The target is a putative pre-16S rRNA nuclease, with the sequence: MRPGIRLGVDVGSVRVGLAASDPGGILATPVKTLDRDLQCEGDQGAIAEAVLERDVLEVVVGLPRSLSGREGPAAVGVRNYATSLAARISPTPVRLIDERLTTIDAHRNLRDSGVSGRARRAVVDQAAAVLILQAALDAEKSSGLPPGELVAGRKPRRPRSLRTKAGGCER

The starting design is a minibinder of 71 residues: QSRFTAREALRYAKRHEPQFARVYELAMGVDDPGVRRQLADLFEKVYNTLVGRMSPEARDAVRELIREAYQ

Here is the predicted structure of the unmutated complex.
Amino acid sequence: MRPGIRLGVDVGSVRVGLAASDPGGILATPVKTLDRDLQCEGDQGAIAEAVLERDVLEVVVGLPRSLSGREGPAAVGVRNYATSLAARISPTPVRLIDERLTTIDAHRNLRDSGVSGRARRAVVDQAAAVLILQAALDAEKSSGLPPGELVAGRKPRRPRSLRTKAGGCER
Amino acid sequence: QSRFTAREALRYAKRHEPQFARVYELAMGVDDPGVRRQLADLFEKVYNTLVGRMSPEARDAVRELIREAYQ
């Protein structure tokens, strides 16, 4: 196991769940839940702050797949999120972890039942992040190699700017 | 057979094994039985990795929390 804290990230449409490991990479524990900020990326800013504050070795992001193992629109959204995050926290790497390694029941069984309060929904998001991160830790322990798929680090790209979507965040 | 009730085990773990106490509380806060079971499986797996570093009392307390998480 490489020494260092890992962060685990569960990217939802409304919320983002966070987990962190110990420096030895043994146990994932819950950190918090962030509101997804599609306009200003405040959630990615909070992750970047956590990366610096905890001296994070790497960030793992759960990649949703269908039961057949295919990637749909949700996976495309997560890949875009991860690419943007990787650019923001460079040189800290971002890795994608197949959520089927965690038995994605957490996401499929998430019920917005109306009787669950915001605190309970936040707990479920953190549980998903814990399961994602622990799967990554276990995979590295088993293989001796960094887990999952490394996000877009081979060649720097200048993304088409956010100029068309920055209107709400310009203050 | 456990030396601890679930409540006693949690009190002990909060003091001596706080990371396990946090994972237990997460598991018990989840309404979905399937998600709870996955967290319990995780909990047991990590316990088996760390058990050699734990006192006999800590082992008993964490085992009781794992048993409760499966229920």

The site spans a target loop carrying I26 and L27, the strand that follows through P30, and a helical surface that includes V123, A127, V130 and L131. The binder lays its second and third helices across this largely nonpolar patch, while its D31 and K45 form salt bridges with target R120 and D138. Every structure and outcome described here is computed rather than measured. Each trial makes one mutation in the template, the best design up to that point.

The first trial, Q38H in helix 3, is predicted to weaken binding. The glutamine donates a hydrogen bond to the backbone of target T103 and rests against target L131. With histidine, the binder cannot be placed reliably. A shorter, stiffer side chain may be unable to reach the same backbone partner.

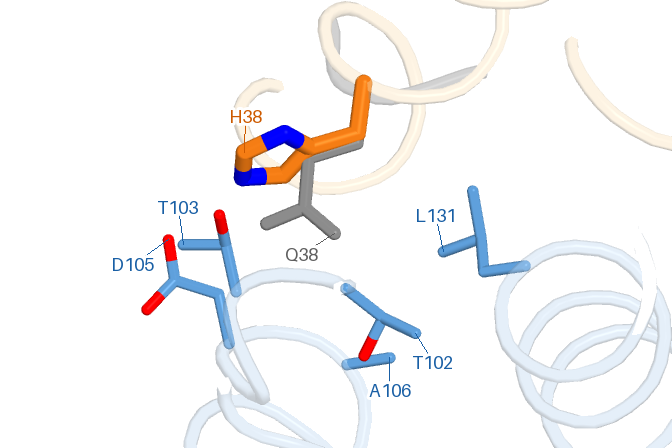
Q38H laid onto the template's pose, with the old side chain gray, the new one orange, and target T102, T103, D105, A106 and L131 blue. In every panel, a dashed line is a polar contact in that particular model; some don't hold up in repeat predictions, and the text doesn't count them.

F43M, also in helix 3, scores above the starting design and becomes the template. Neither side chain has a consistent partner on the target, so contacts do not explain the gain. Flexible methionine may fit better within the binder's own fold.

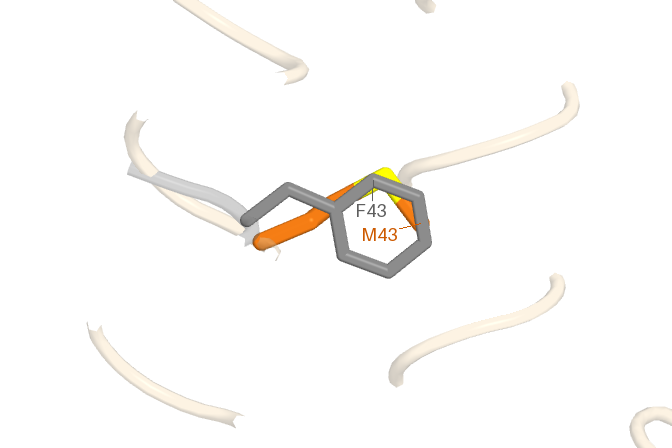
F43M, with no target residue near enough to be drawn.

V23L in helix 2 is predicted to be very harmful. Valine lies against target L27 and T29, whereas the leucine variant yields no dependable model of the complex. Both residues are hydrophobic, which points to size or shape as the difficulty.

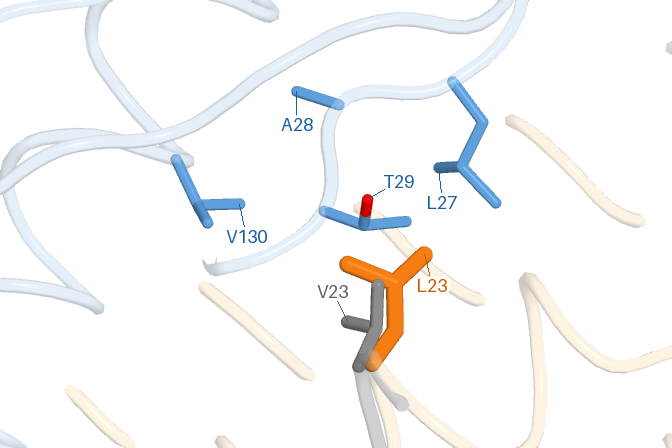
V23L laid onto the template's pose, beside target L27, A28, T29 and V130.

The neighboring mutation R22A outperforms the template by a wide margin in silico and is carried forward with F43M. Arginine leans on target T29 and P30 without forming a salt bridge, and alanine keeps the P30 contact. A small, helix-favoring residue probably lets helix 2 settle against the strand without confining a long, charged side chain.

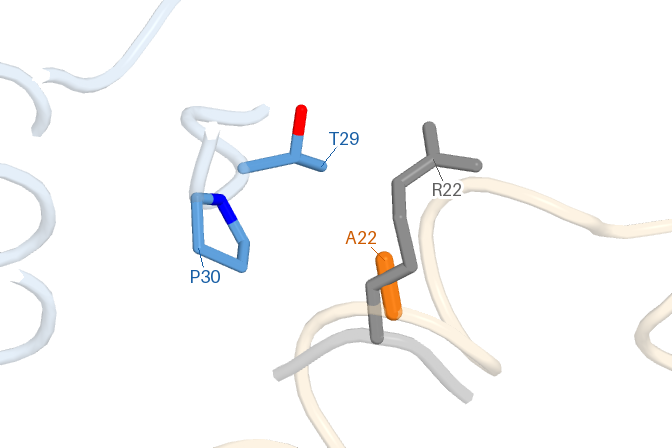
R22A next to target T29 and P30.

D31A, in the loop between helices 2 and 3, is predicted to be harmless but no improvement, so the template keeps aspartate. Alanine gives up the salt bridge to target R120 and finds no replacement. That ion pair seems to contribute little, as is common where water competes for the charges.

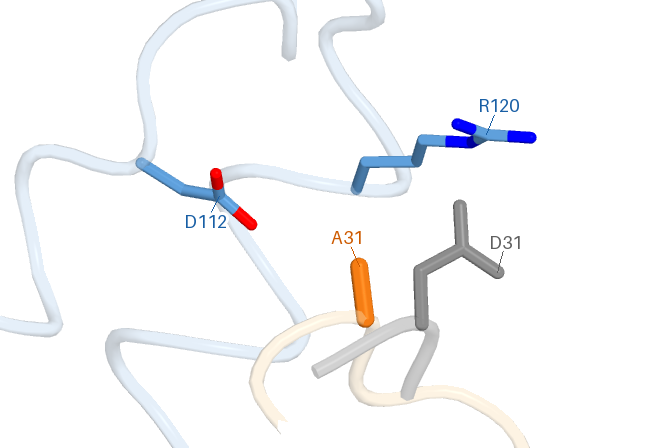
D31A with target D112 and R120.

In the same loop, V30M scores below the template. Valine touches target V123, and methionine extends to target V124 and A127 as well. A wider footprint need not be a better one: the longer chain may crowd this edge of the interface or lose too much freedom on binding.

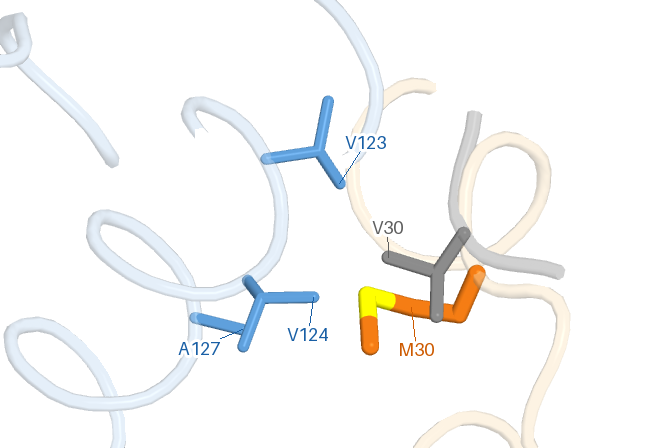
V30M facing target V123, V124 and A127.

V23L, tried again now that the template carries A22, is predicted to weaken binding sharply. This time the leucine can be placed, and it meets target L27 and T29 just as valine does. Gaining no new partner, its extra bulk plausibly holds the helix away from the target.

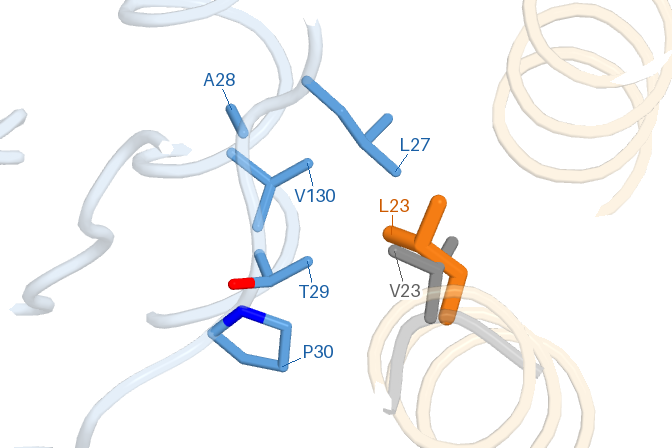
V23L among target L27, A28, T29, P30 and V130.

The charge reversal K45E in helix 3 scores far below the template. Lysine pairs with target D138, but glutamate makes no lasting contact, and the binder adopts a different pose. Replacing an attraction with a repulsion between two carboxylates is the likely cause, although this trial cannot separate the lost bridge from the added repulsion.

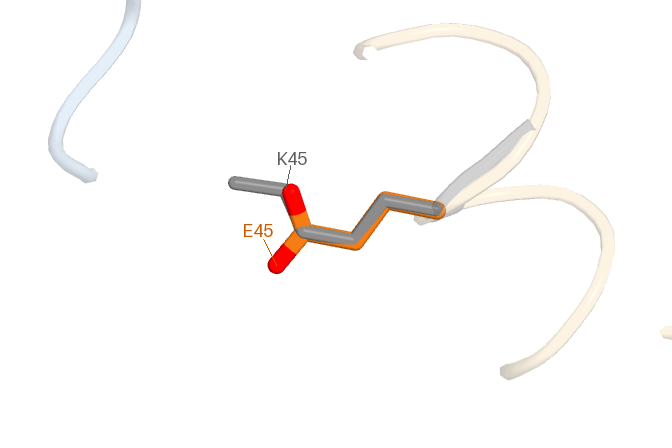
K45E, with the old binder laid onto the new pose and no target residue near enough to be drawn.

G34N in helix 3 leaves predicted binding essentially unchanged and is not adopted. Neither glycine nor asparagine engages the target consistently, so the added amide appears to have room but nothing to bind.

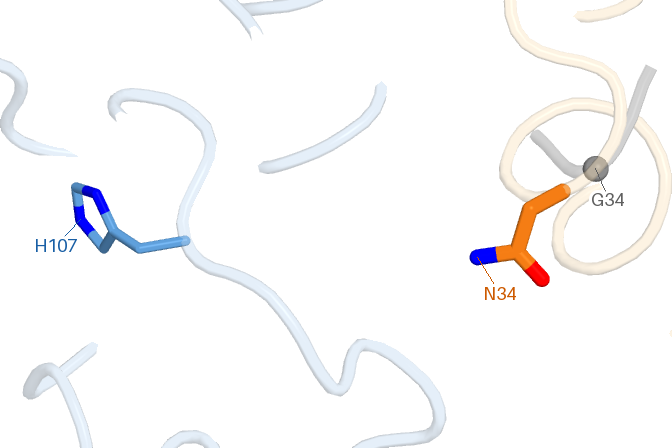
G34N near target H107.

L42Y, further along helix 3, underperforms badly in silico. Leucine contacts target L27 and Q134. Tyrosine keeps both, adds target A28 and V130, and forms a hydrogen bond to the A28 backbone. These additions do not account for the loss; perhaps accommodating the large ring strains the fit of the surrounding interface.

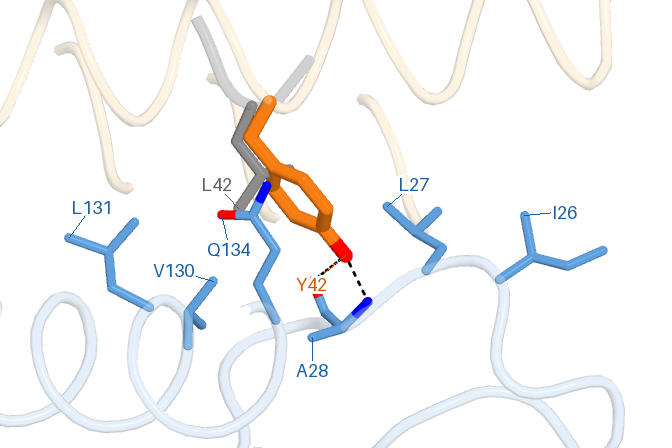
L42Y surrounded by target I26, L27, A28, V130, L131 and Q134.

F20V in helix 2 is predicted to be harmful. Phenylalanine only grazes target L27, and valine loses even that. So light a contact suggests that the ring may also matter for supporting the binder's own helices.

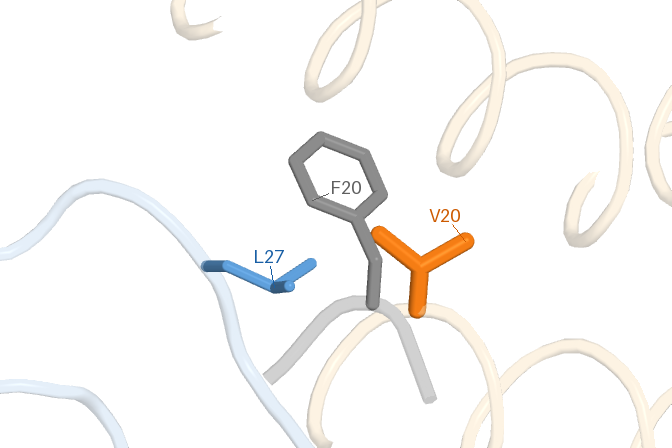
F20V beside target L27.

A22F scores far below the template. Alanine sits against target P30, while phenylalanine leaves the binder without a well-defined placement. Together with the arginine result, this suggests that there is little room opposite the strand for a large side chain, charged or nonpolar.

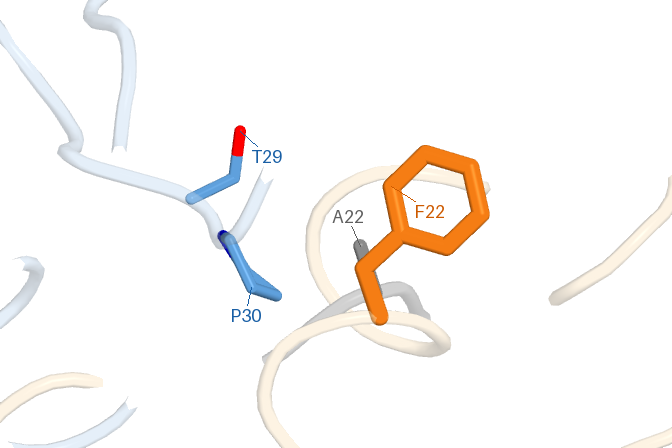
A22F with target T29 and P30.

G29V, at the end of helix 2, scores about level with the template, which stays as it is. Valine turns a glancing contact with target V123 into a fuller one. Elsewhere, binder Q19 gains a hydrogen bond to the backbone of target L27 and binder F20 settles against that leucine, but binder A22 leaves target P30. The gains and the loss may offset each other.

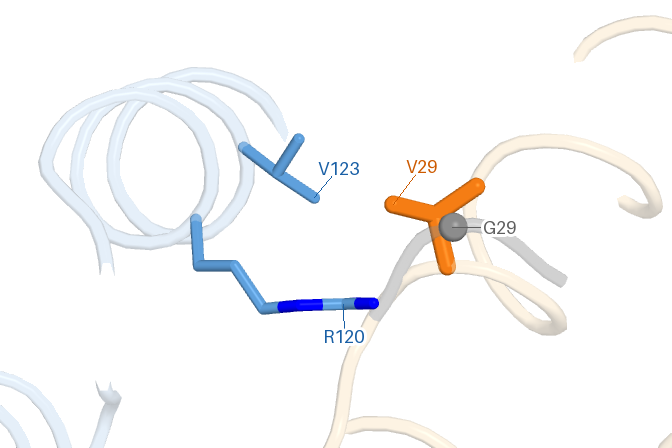
G29V near target R120 and V123.

F20A is predicted to weaken binding. The faint contact with target L27 disappears, and the packing nearby rearranges: binder K45 and T49 now meet that leucine, binder L42 leaves it, and binder V23 loses target T29. Both smaller replacements for F20 fare worse, consistent with its ring helping to organize this region.

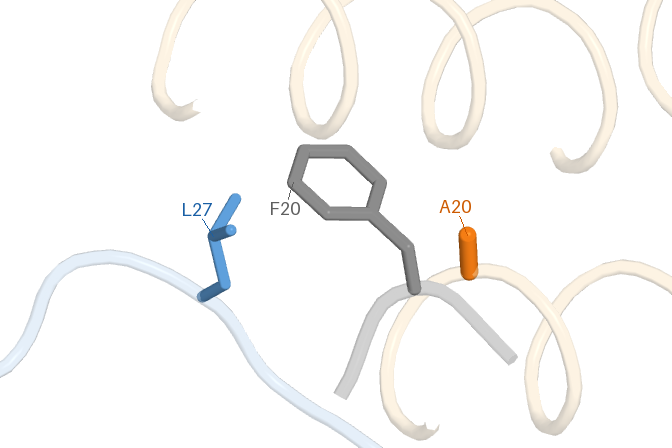
F20A beside target L27.

L42N is predicted to strengthen binding and joins F43M and R22A in the template. Asparagine releases target L27 but stays against target Q134, while binder F20 closes onto target L27 and binder L39 reaches target V130. A compact polar residue may suit the neighboring glutamine and let the surrounding hydrophobic groups seat better, which would also fit the poor result with bulky tyrosine.

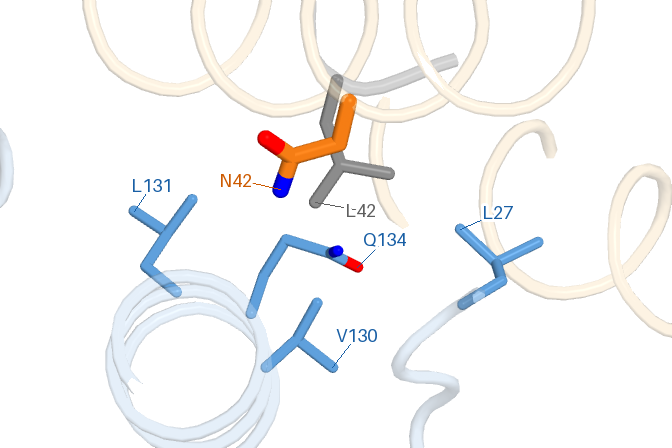
L42N with target L27, V130, L131 and Q134.

L26M in helix 2 underperforms the new template in silico. Both side chains contact target P30, Q126, A127 and V130, but in the variant binder F20 no longer rests on target L27. Branched leucine probably fills this hollow more snugly than flexible methionine and holds the helix in a better position.

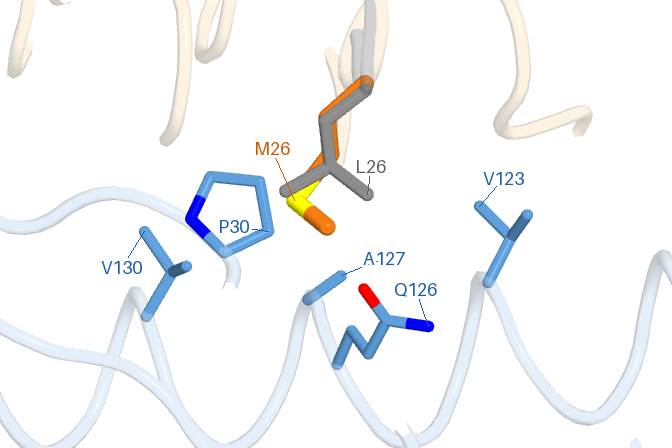
L26M among target P30, V123, Q126, A127 and V130.

G34N, repeated on the template carrying N42, is again predicted to be neutral and is not kept. Glycine here just brushes target H107, and asparagine establishes no regular contact. The position seems peripheral in both backgrounds.

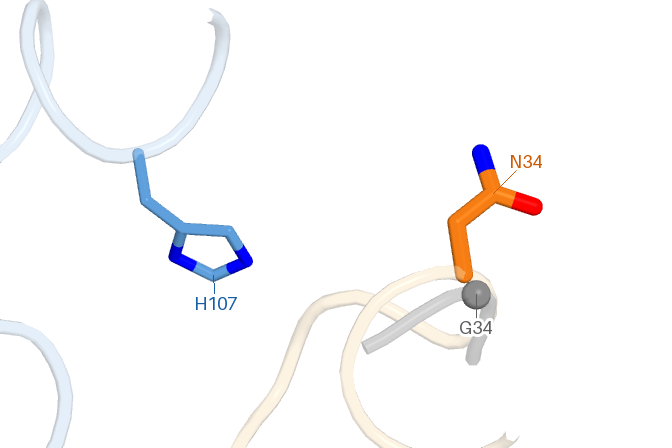
G34N alongside target H107.

The best design of the series combines R22A, L42N and F43M. It scores far above the starting design, and its interface is modelled with confidence. Its sequence is: QSRFTAREALRYAKRHEPQFAAVYELAMGVDDPGVRRQLADNMEKVYNTLVGRMSPEARDAVRELIREAYQ

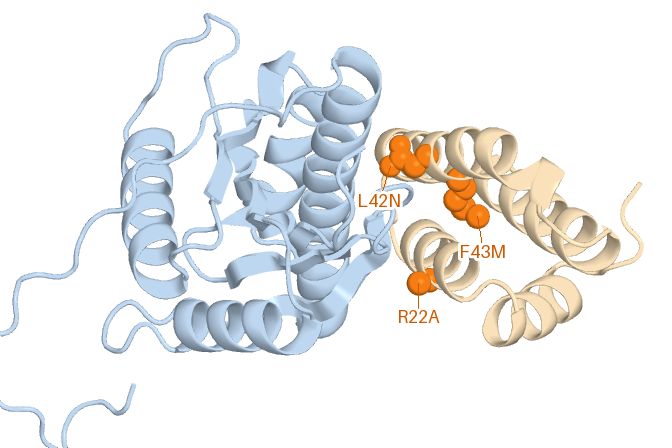
The whole final complex, with the target pale blue, the binder pale orange, and side chains that differ from the start as orange spheres.

The predictions favor a binder that fits closely against the target's stretch from I26 to P30 and the adjoining helical surface. On binder helix 2, this means a small A22 and a compact V23 against the strand, a branched L26 between target P30 and V130, and an aromatic F20 beside target L27. On binder helix 3, L39, V46 and L50 continue the nonpolar surface, though no trial tests them, and methionine is preferred to phenylalanine at position 43, which has no steady partner on the target.

Among the binder's polar residues, the models favor Q38, which hydrogen bonds to target T103 and H107 in the best design, a compact N42 beside target Q134, and a positive K45 opposite target D138. Binder positions 29, 31 and 34 tolerate the replacements tried. The predictions argue most strongly against added bulk at binder positions 22, 23 and 42 and a negative charge at 45. They also disfavor a smaller residue at 20, methionine at 26 or 30, and histidine at 38.